# Fitting a nanobody to a SnoaL-like domain

How can a binder cover greasy side chains without burying the polar groups beside them unpaired? That is the problem posed by this site on a bacterial SnoaL-like domain-containing protein, where aromatic and aliphatic residues lie among amides and charges on helices, strands and loops.

The target sequence is: MTHPLKLTWETYTASWKAATPTEKQTLFAQSLDPQCVYNDPNVAAQGWRELTAYMEAFHQQVPGGHFQTKTFVSHHQQSMATWNMLDGNGQVIGEGTSYGKYNDQGKLVAMTGFFAAA

The starting nanobody sequence is: QVKLEESGGGSVQAGGSLRLSCAASGHISSNGIMGWFRQVPGKEREGVARIFTRSGVTWYADSVRDRFTISQDNAKNTVYLQMNSLKLEDTAIYYCTLSNFGDRGFQNVERVWGQGTQVTVSS

Backbone model:
């Protein structure tokens, strides 16, 4: 049985790979609160519109880029996941860790990514 | 190296307007985020407004929404902050920032900061 929060996390993760804004928004509706906050060392993005713009910026630099979850643990409506960043050819070009926070409906309200900045 | 040069700060009475400019020079990617933070002495910097330079998507802090407008002139690598209906609490040092999404992999982005420009709002 797949843990409900892991299903939400994987739906959100898939949105990074989705080719169009419409496909991303379909996945957002299933996984993200509309007022969600995304942070990583590069950006603070609030809401689906800003997050889409950041994902679009990512694809400008990494065509076909996406993420693959390696590990996932959760408790008390929070999660920690490790992941690989892959290019369009499937090569691992980065890695990191992300914290997730979920609301009572099981949707993400905060996603915070960590990766080396040095 | 990328450099940012702010201008347009100064003193104005409450209810007045100012327009800040930030010109970027050096190697500028069309794919980035430019924007403004402000800092009151003794407090942490806070985000004011930002724009994704390729898509034109904007964001505003709640405290300035509907009073401030960020815009860009991509031909000049310049962003502007139109500040209307200024309040005493808008008094701060305003810093321009740029995140250039460059060729060195997406996880190696460096944020560049300007020197800051003072905005003072008086009653």
């Amino acid at each position: 049985m797949t843990h409900p929060l892991k299903l939400t996390w994987e739906t959100y993760t898939a949105s990074w790979k989705a080719a169009t804004p419409t496909e991303k928004q379909t996945l957002f509706a299933q996984s993200l609160d509309p007022q969600c906050v995304y942070n990583d060392p590069n950006v603070a993005a609030q809401g689906w519109r800003e997050l889409t713009a950041y994902m679009e910026a990512f694809h400008q630099q990494v065509p076909g880029g996406h993420f693959q979850t390696k590990t996932f643990v959760s408790h008390h409506q929070q999660s920690m996941a490790t992941w690989n960043m892959l290019d369009g050819n499937g090569q691992v070009i980065g890695e990191g860790t992300s914290y997730g926070k979920y609301n009572d409906q099981g949707k993400l309200v905060a996603m915070t990514g960590f990766f080396a900045a040095a | 190296q990328v450099k940012l040069e702010e201008s347009g700060g100064g003193s104005v009475q409450a209810g007045g307007s100012l327009r800040l400019s930030c010109a970027a020079s050096g190697h500028i990617s069309s794919n980035g985020i430019m924007g403004w933070f402000r800092q009151v002495p003794g407090k942490e910097r806070e985000g004011v407004a930002r724009i994704f330079t390729r898509s034109g998507v904007t964001w505003y802090a709640d405290s300035v929404r509907d009073r401030f407008t960020i815009s860009q002139d991509n031909a000049k690598n310049t962003v502007y902050l139109q500040m209307n209906s200024l309040k005493l609490e808008d008094t701060a040092i305003y810093y321009c920032t740029l995140s250039n999404f460059g060729d060195r992999g997406f996880q190696n982005v460096e944020r560049v900061w300007g020197q800051g420009t003072q905005v003072t709002v008086s009653s």

All structures and binding effects here are computed, and none is measured. Residues are numbered sequentially along each chain, without an antibody numbering scheme. Each variant is built on the best design so far and compared with it.

## I33A, R50N and W59L

Binder Ile33 rests on target Val43, while binder Arg50 and Trp59 meet target Glu50, the arginine through a salt bridge. If we make I33A, R50N and W59L, do we lose predicted affinity?

Yes, it falls sharply, and no reliable pose emerges. Shortening all three side chains and removing the charge probably leaves this patch poorly covered.

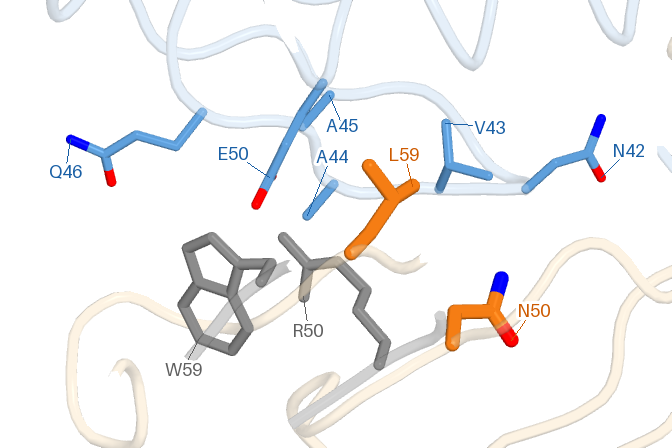
Binder W59L and R50N near target Ala44, Gln46 and Glu50, with old side chains gray, new ones orange and target residues blue. Throughout, dashed lines are the polar contacts of just the one model drawn; the text follows the consensus of the predictions, so the two can differ.

## T58Y, G102Y and F106L

Binder Thr58 and Gly102 only graze the target, whereas binder Phe106 lies against target Tyr54, Phe58 and Gln61. Would T58Y, G102Y and F106L disrupt modelled binding?

Yes, predicted binding is severely disrupted, and the placement becomes uncertain. Leucine may fit the aromatic patch less well than a flat ring, though either new tyrosine could also crowd the interface.

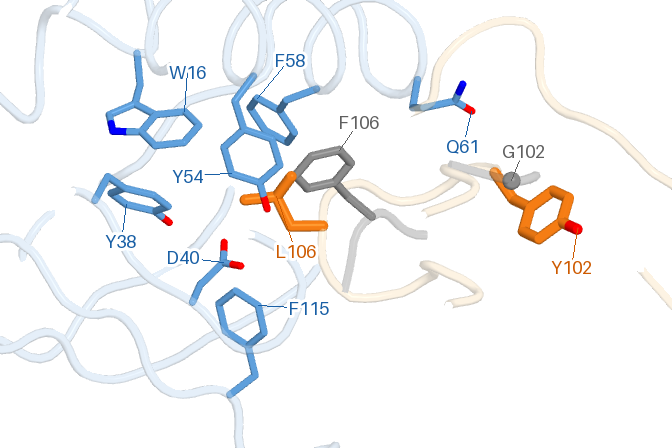
Binder F106L and G102Y near target Tyr54, Phe58 and Gln61.

## R50G, F52I and R111N

Besides its salt bridge, binder Arg50 hydrogen-bonds to the backbone of target Ala44. Binder Phe52 covers target Glu50, Ala53 and Tyr54, and binder Arg111 brushes target Asn42. In what direction, if any, would R50G, F52I and R111N move predicted binding?

Steeply downward, with no dependable pose. Glycine cannot replace arginine's polar bonds, and isoleucine offers the helix less surface, so both are plausible causes.

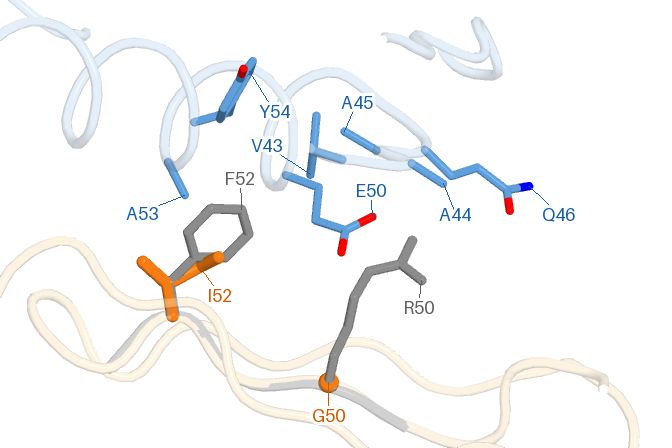
Binder F52I and R50G laid onto the earlier pose, near target Ala44, Glu50, Ala53 and Tyr54.

## R54K and G102Y

Binder Arg54 leans on and hydrogen-bonds to target Gln60, and binder Gly102 skims target Gln61. Could you tell me whether R54K with G102Y improves predicted affinity?

No, predicted affinity drops, and the pose is unresolved. Lysine keeps the charge but lacks arginine's broad hydrogen-bonding tip. The tyrosine, shared with an earlier losing variant, may instead be too bulky.

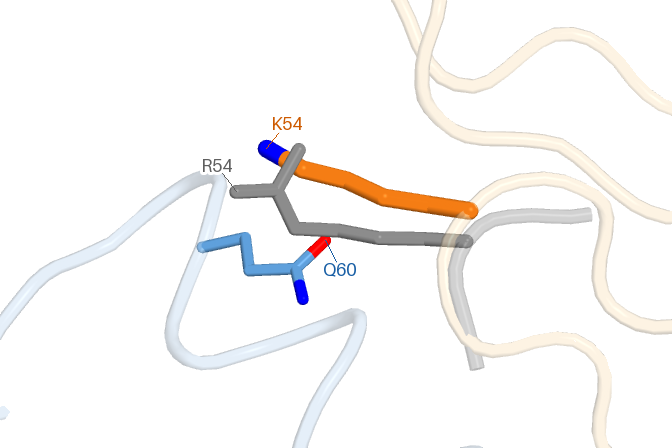
Binder R54K beside target Gln60.

## R50Y, F101Y and R111I

Binder Arg50 pairs with target Glu50, binder Phe101 touches target Asn42, Tyr54, Ala57 and Gln61, and binder Arg111 just reaches Asn42. What's the computed binding verdict on R50Y, F101Y and R111I?

Strongly unfavorable: predicted binding is much weaker, with no trustworthy pose. The salt bridge is again impossible, and the hydroxyl added at binder position 101 may find no partner.

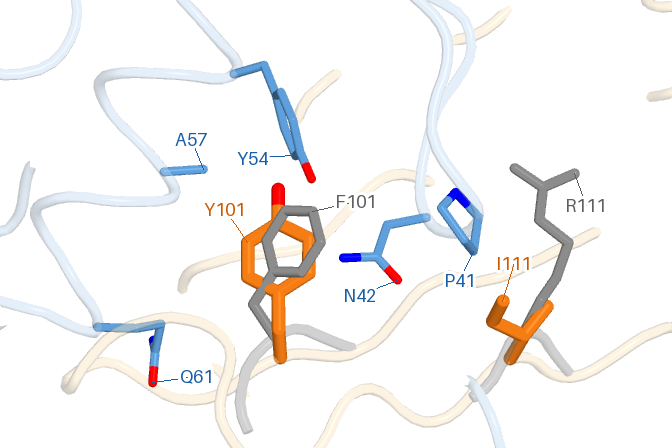
Binder F101Y and R111I laid onto the earlier pose, near target Asn42, Tyr54, Ala57 and Gln61.

## I33A and F52D

Binder Ile33 contacts target Val43, and binder Phe52 sits over target Glu50, Ala53 and Tyr54. I'm curious: do I33A and F52D leave the target bound more firmly in the model?

No, it is predicted to be held far less firmly, in no settled orientation. Both substitutions remove nonpolar surface, and the aspartate would probably repel target Glu50.

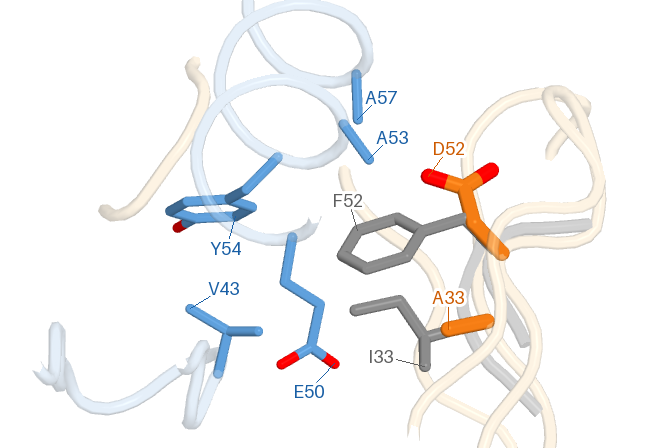
Binder F52D and I33A laid onto the earlier pose, near target Val43, Glu50 and Tyr54.

## S99V and Q107W

In the binder's CDR3 loop, Ser99 grazes target Asn42 and Gln107 lies on target Met85 and Phe115. If we make S99V and Q107W, do we lose predicted affinity?

No, we gain a great deal in the prediction, and both substitutions are carried forward. Binder Trp107 meets the same nonpolar pair, which likely suits a ring better than an amide. Binder Val99 only brushes target Asn42 and Val43, though its contribution cannot be separated. Binder Arg111 gains a hydrogen bond to the Asn42 backbone, while the backbone of binder Phe106 loses its bond to that residue.

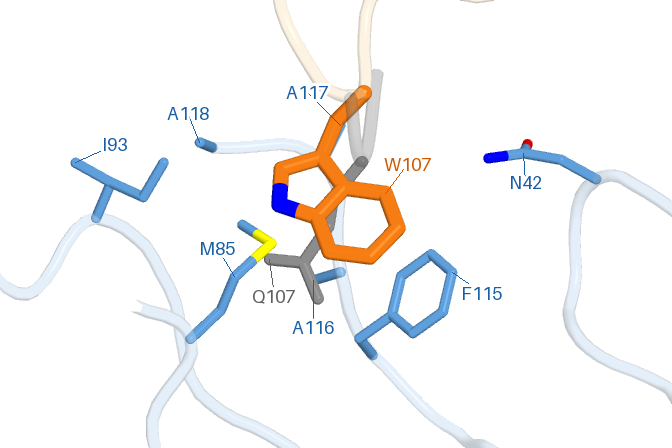
Binder Q107W near target Asn42, Met85 and Phe115.

## I33Y and V57I

Binder Ile33 touches target Val43, and binder Val57 sits against target Arg49 and Ala53. Would I33Y and V57I disrupt modelled binding?

Yes, predicted binding suffers badly, and no convincing pose remains. Both side chains grow, so crowding is possible. Since alanine at binder position 33 also appears in losing variants, isoleucine may be about the size that fits.

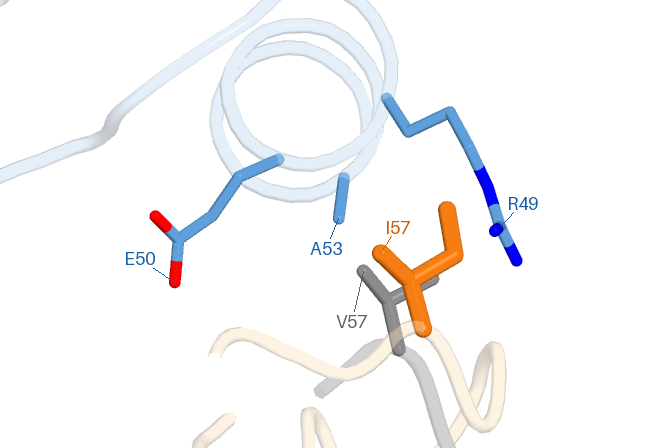
Binder V57I near target Arg49, Glu50 and Ala53.

## W107F and V109P

Binder Trp107 covers target Met85 and Phe115, and binder Val109 rests on target Asn42. Which way, if any, would W107F and V109P move predicted binding?

Upward, and this becomes the best design so far. Binder Phe107 keeps those contacts, adds target Trp83 and Gly94, and hydrogen-bonds through its backbone to Asn42. Binder Pro109 stays on Asn42. The smaller ring may seat more easily, and proline may steady the loop.

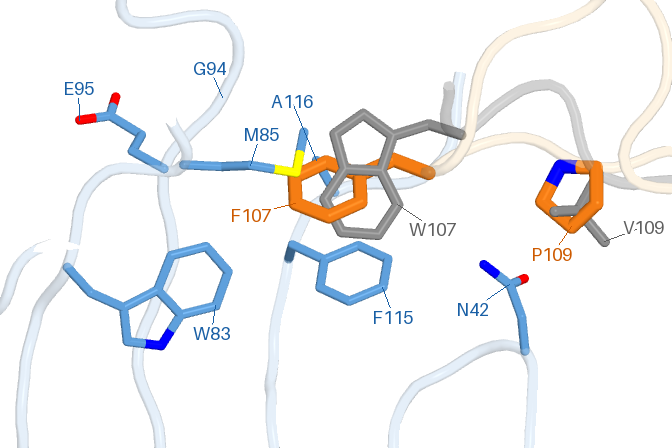
Binder W107F and V109P near target Asn42, Trp83, Met85 and Phe115.

## T58E, W59L and R111Q

Binder Thr58 skims target Arg49, binder Trp59 lies on target Glu50 and hydrogen-bonds to target Gln46, and binder Arg111 touches target Asn42. Could you tell me whether T58E, W59L and R111Q improve predicted affinity?

No, predicted affinity drops steeply. Binder Glu58 bonds to Arg49 through the backbone and binder Gln111 bonds to Asn42, but binder Leu59 has no counterpart to tryptophan's bond with Gln46. Binder Arg50 also loses its salt bridge, and binder Phe52 its contact with Glu50. The new hydrogen bonds apparently cannot make up for this disturbed cluster.

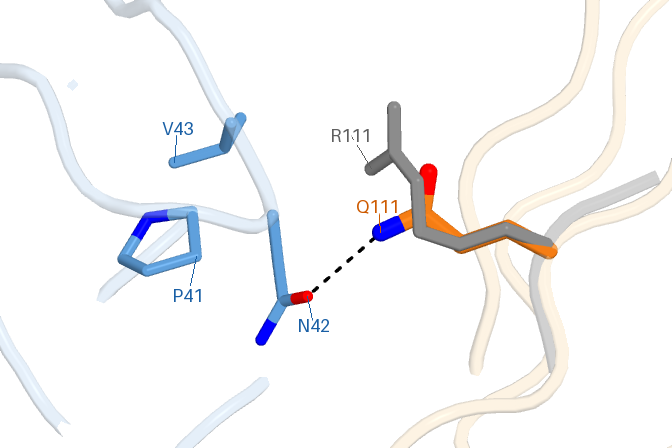
Binder R111Q near target Pro41, Asn42 and Val43.

## F107V and P109N

Binder Phe107 spans target Trp83, Met85, Gly94 and Phe115, while binder Pro109 sits on target Asn42. What's the computed binding verdict on F107V and P109N?

Unfavorable: predicted binding is weaker. Binder Val107 reaches only Phe115 and lacks the backbone bond to Asn42, although binder Asn109 now hydrogen-bonds there. Valine is probably too short for this patch, and losing proline may loosen the loop.

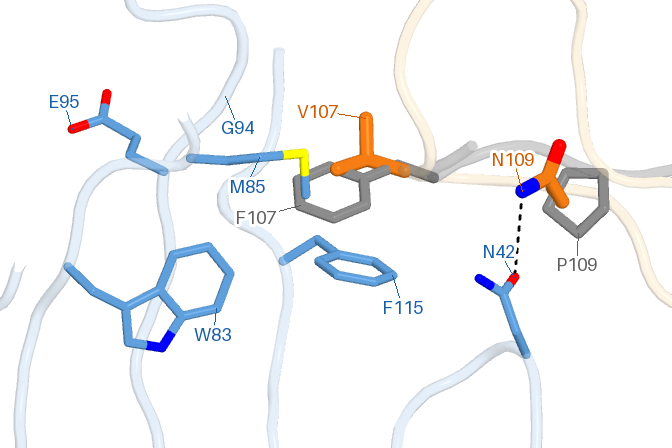
Binder F107V and P109N near target Asn42, Trp83, Met85 and Phe115.

## R50W and R54P

Binder Arg50 bonds to target Ala44 and Glu50, and binder Arg54 to target Gln60. Do R50W and R54P leave the target bound more firmly in the model?

No, predicted binding is far looser, and the pose is uncertain. Tryptophan cannot pair with the glutamate's charge, and proline cannot donate a hydrogen bond. Small and large replacements for binder Arg50 have now both appeared in losing variants, suggesting that its chemistry matters more than its bulk.

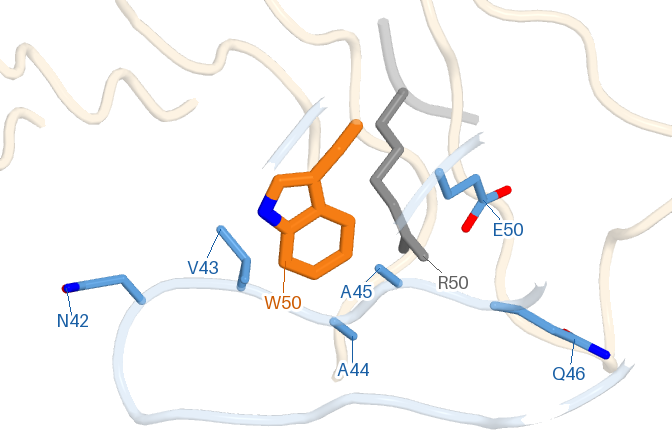
Binder R50W near target Ala44, Gln46 and Glu50.

## F101Y and P109I

Binder Phe101 nestles against target Tyr54 and Gln61, with a backbone hydrogen bond to the latter, and binder Pro109 touches target Asn42. If we make F101Y and P109I, do we lose predicted affinity?

Yes, it falls heavily, leaving no reliable pose. Tyrosine at binder position 101 again accompanies a large loss, hinting that its hydroxyl fits poorly. The loss of proline's constraint could also contribute.

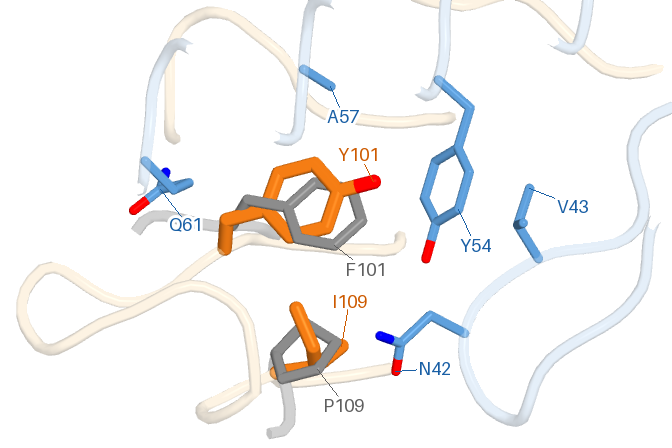
Binder F101Y and P109I near target Asn42, Tyr54 and Gln61.

## R54I, V57S and N108S

Binder Arg54 bonds to target Gln60, binder Val57 contacts target Arg49, Glu50 and Ala53, and binder Asn108 brushes target Asn42, Ala117 and Ala118. Would R54I, V57S and N108S disrupt modelled binding?

Yes, the predicted disruption is large, and the binder finds no clear placement. Isoleucine cannot hydrogen-bond to Gln60, and serine at binder position 57 probably covers the helix less well than valine.

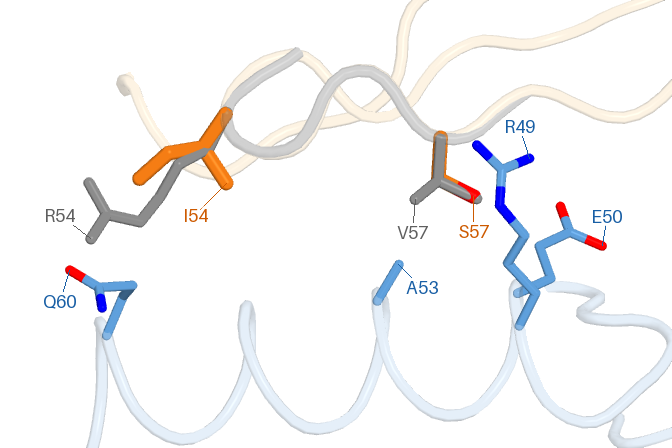
Binder V57S and R54I laid onto the earlier pose, near target Arg49, Ala53 and Gln60.

## G32N, F107L and R111K

Binder Gly32 has no lasting target contact, binder Phe107 covers the patch around target Met85 and Phe115, and binder Arg111 rests on target Asn42. In what direction, if any, would G32N, F107L and R111K move predicted binding?

Upward, and all three are carried forward. Binder Lys111 hydrogen-bonds to Asn42 and the backbone of target Pro41, which may explain the gain. Binder Leu107 gives up target Trp83 and Gly94 but keeps Met85, Phe115 and the backbone bond to Asn42, so a ring appears unnecessary. Binder Asn32 makes no steady contact, leaving its role unexplained.

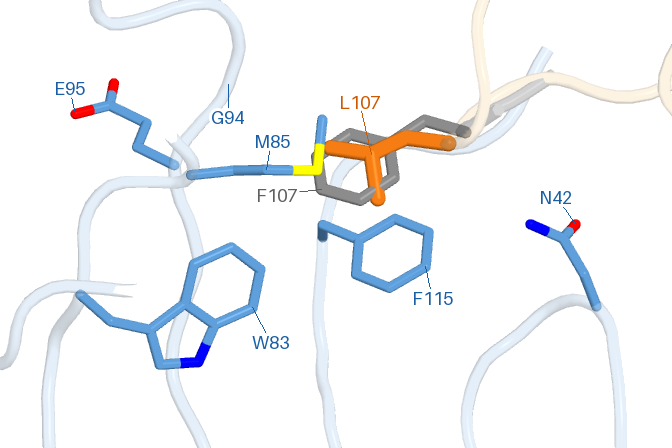
Binder F107L near target Asn42, Met85 and Phe115.

## W59N and F106L

Binder Trp59 engages target Gln46 and Glu50, and binder Phe106 lies against target Tyr54, Phe58 and Gln61. Could you tell me whether W59N and F106L improve predicted affinity?

No, predicted affinity drops greatly, with no dependable pose. Each substitution removes a ring from the interface. Both positions have been changed in earlier losing variants, which suggests that their broad, flat surfaces matter.

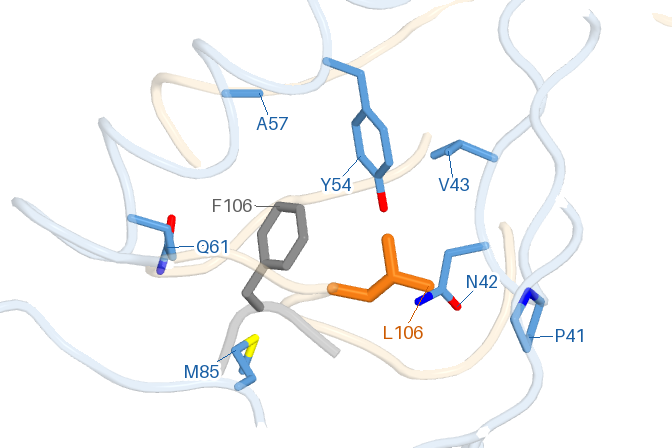
Binder F106L laid onto the earlier pose, near target Tyr54, Ala57 and Gln61.

## N31L and V57L

Binder Asn31 hydrogen-bonds to target Gln61 and the backbone of target Ala57, while binder Val57 touches target Arg49 and Ala53. What's the computed binding verdict on N31L and V57L?

Very unfavorable: predicted binding is much weaker. Binder Leu31 still contacts target Ala57 and Gln60 but makes no hydrogen bonds, probably leaving polar groups covered and unpaired. Binder Leu57 trades Ala53 for target Glu50, perhaps a poorer fit.

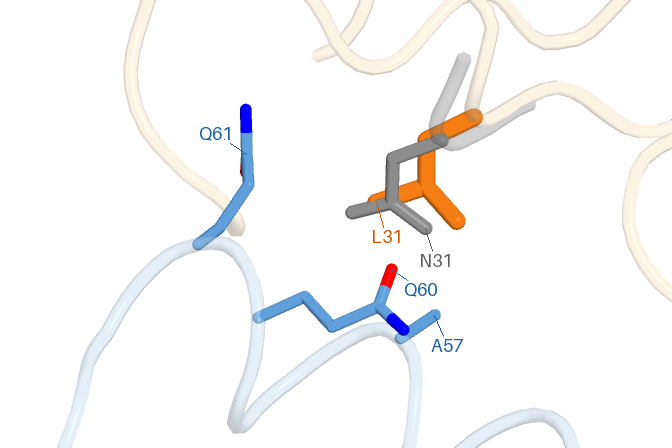
Binder N31L near target Ala57, Gln60 and Gln61.

## F52I and R54P

Binder Phe52 covers target Glu50, Ala53 and Tyr54, and binder Arg54 bonds to target Gln60. I'm curious: do F52I and R54P leave the target bound more firmly in the model?

No, it is predicted to be held far less firmly. Binder Ile52 no longer reaches Glu50, and binder Pro54 touches Gln60 without a hydrogen bond. Binder Trp59 also loses its bond to target Gln46. New contacts elsewhere apparently cannot offset this loosening along CDR2.

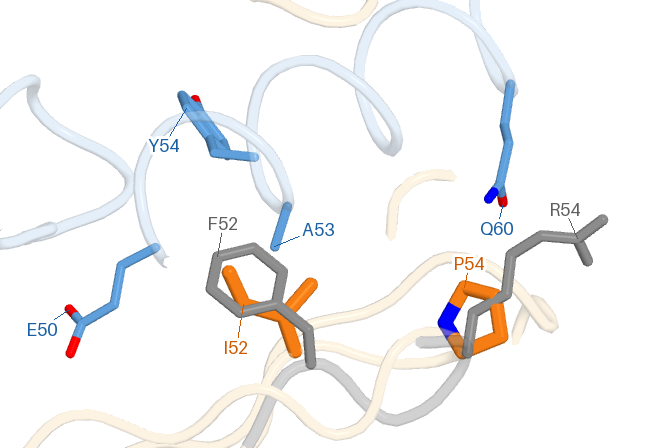
Binder F52I and R54P near target Glu50, Ala53, Tyr54 and Gln60.

## The final design and what the target asks for

The best design overall carries G32N, S99V, Q107L, V109P and R111K. It is predicted to bind far better than the starting nanobody, with a confidently modelled interface.

Its sequence is: QVKLEESGGGSVQAGGSLRLSCAASGHISSNNIMGWFRQVPGKEREGVARIFTRSGVTWYADSVRDRFTISQDNAKNTVYLQMNSLKLEDTAIYYCTLVNFGDRGFLNPEKVWGQGTQVTVSS

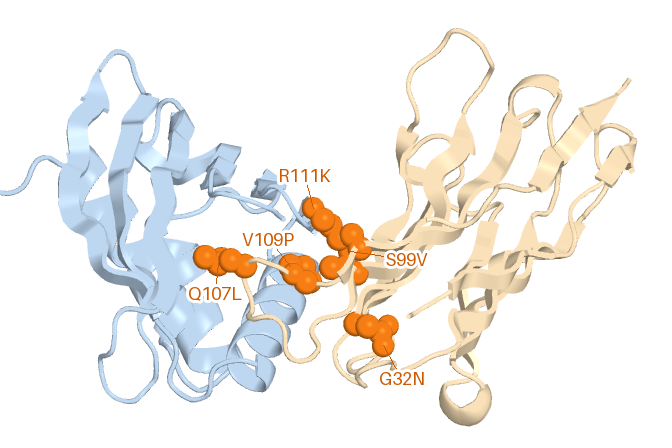
The final complex, with the target pale blue, the binder pale orange and side chains that differ from the start as orange spheres.

Because substitutions always come in groups, preferences at single positions are inferences. The predictions favor keeping the binder's CDR2 intact: Arg50 for target Glu50 and the Ala44 backbone, Arg54 for target Gln60, Trp59 for target Gln46 and Glu50, and Phe52 and compact Val57 against the helix. In CDR1, they favor binder Asn31 as a hydrogen-bonding partner for that helix and binder Ile33 on target Val43.

In CDR3, the predictions favor phenylalanines at binder positions 101 and 106 against target Tyr54 and Gln61. The gains cluster around binder position 107, which suits a nonpolar side chain long enough to reach both target Met85 and Phe115, accompanied by binder Val99, Pro109 and Lys111 near target Asn42.

They argue against removing the salt bridge, shrinking the rings at binder positions 52, 59 and 106, placing tyrosine at 101 or 102, or putting greasy side chains at 31 and 54, where the target offers hydrogen bonds.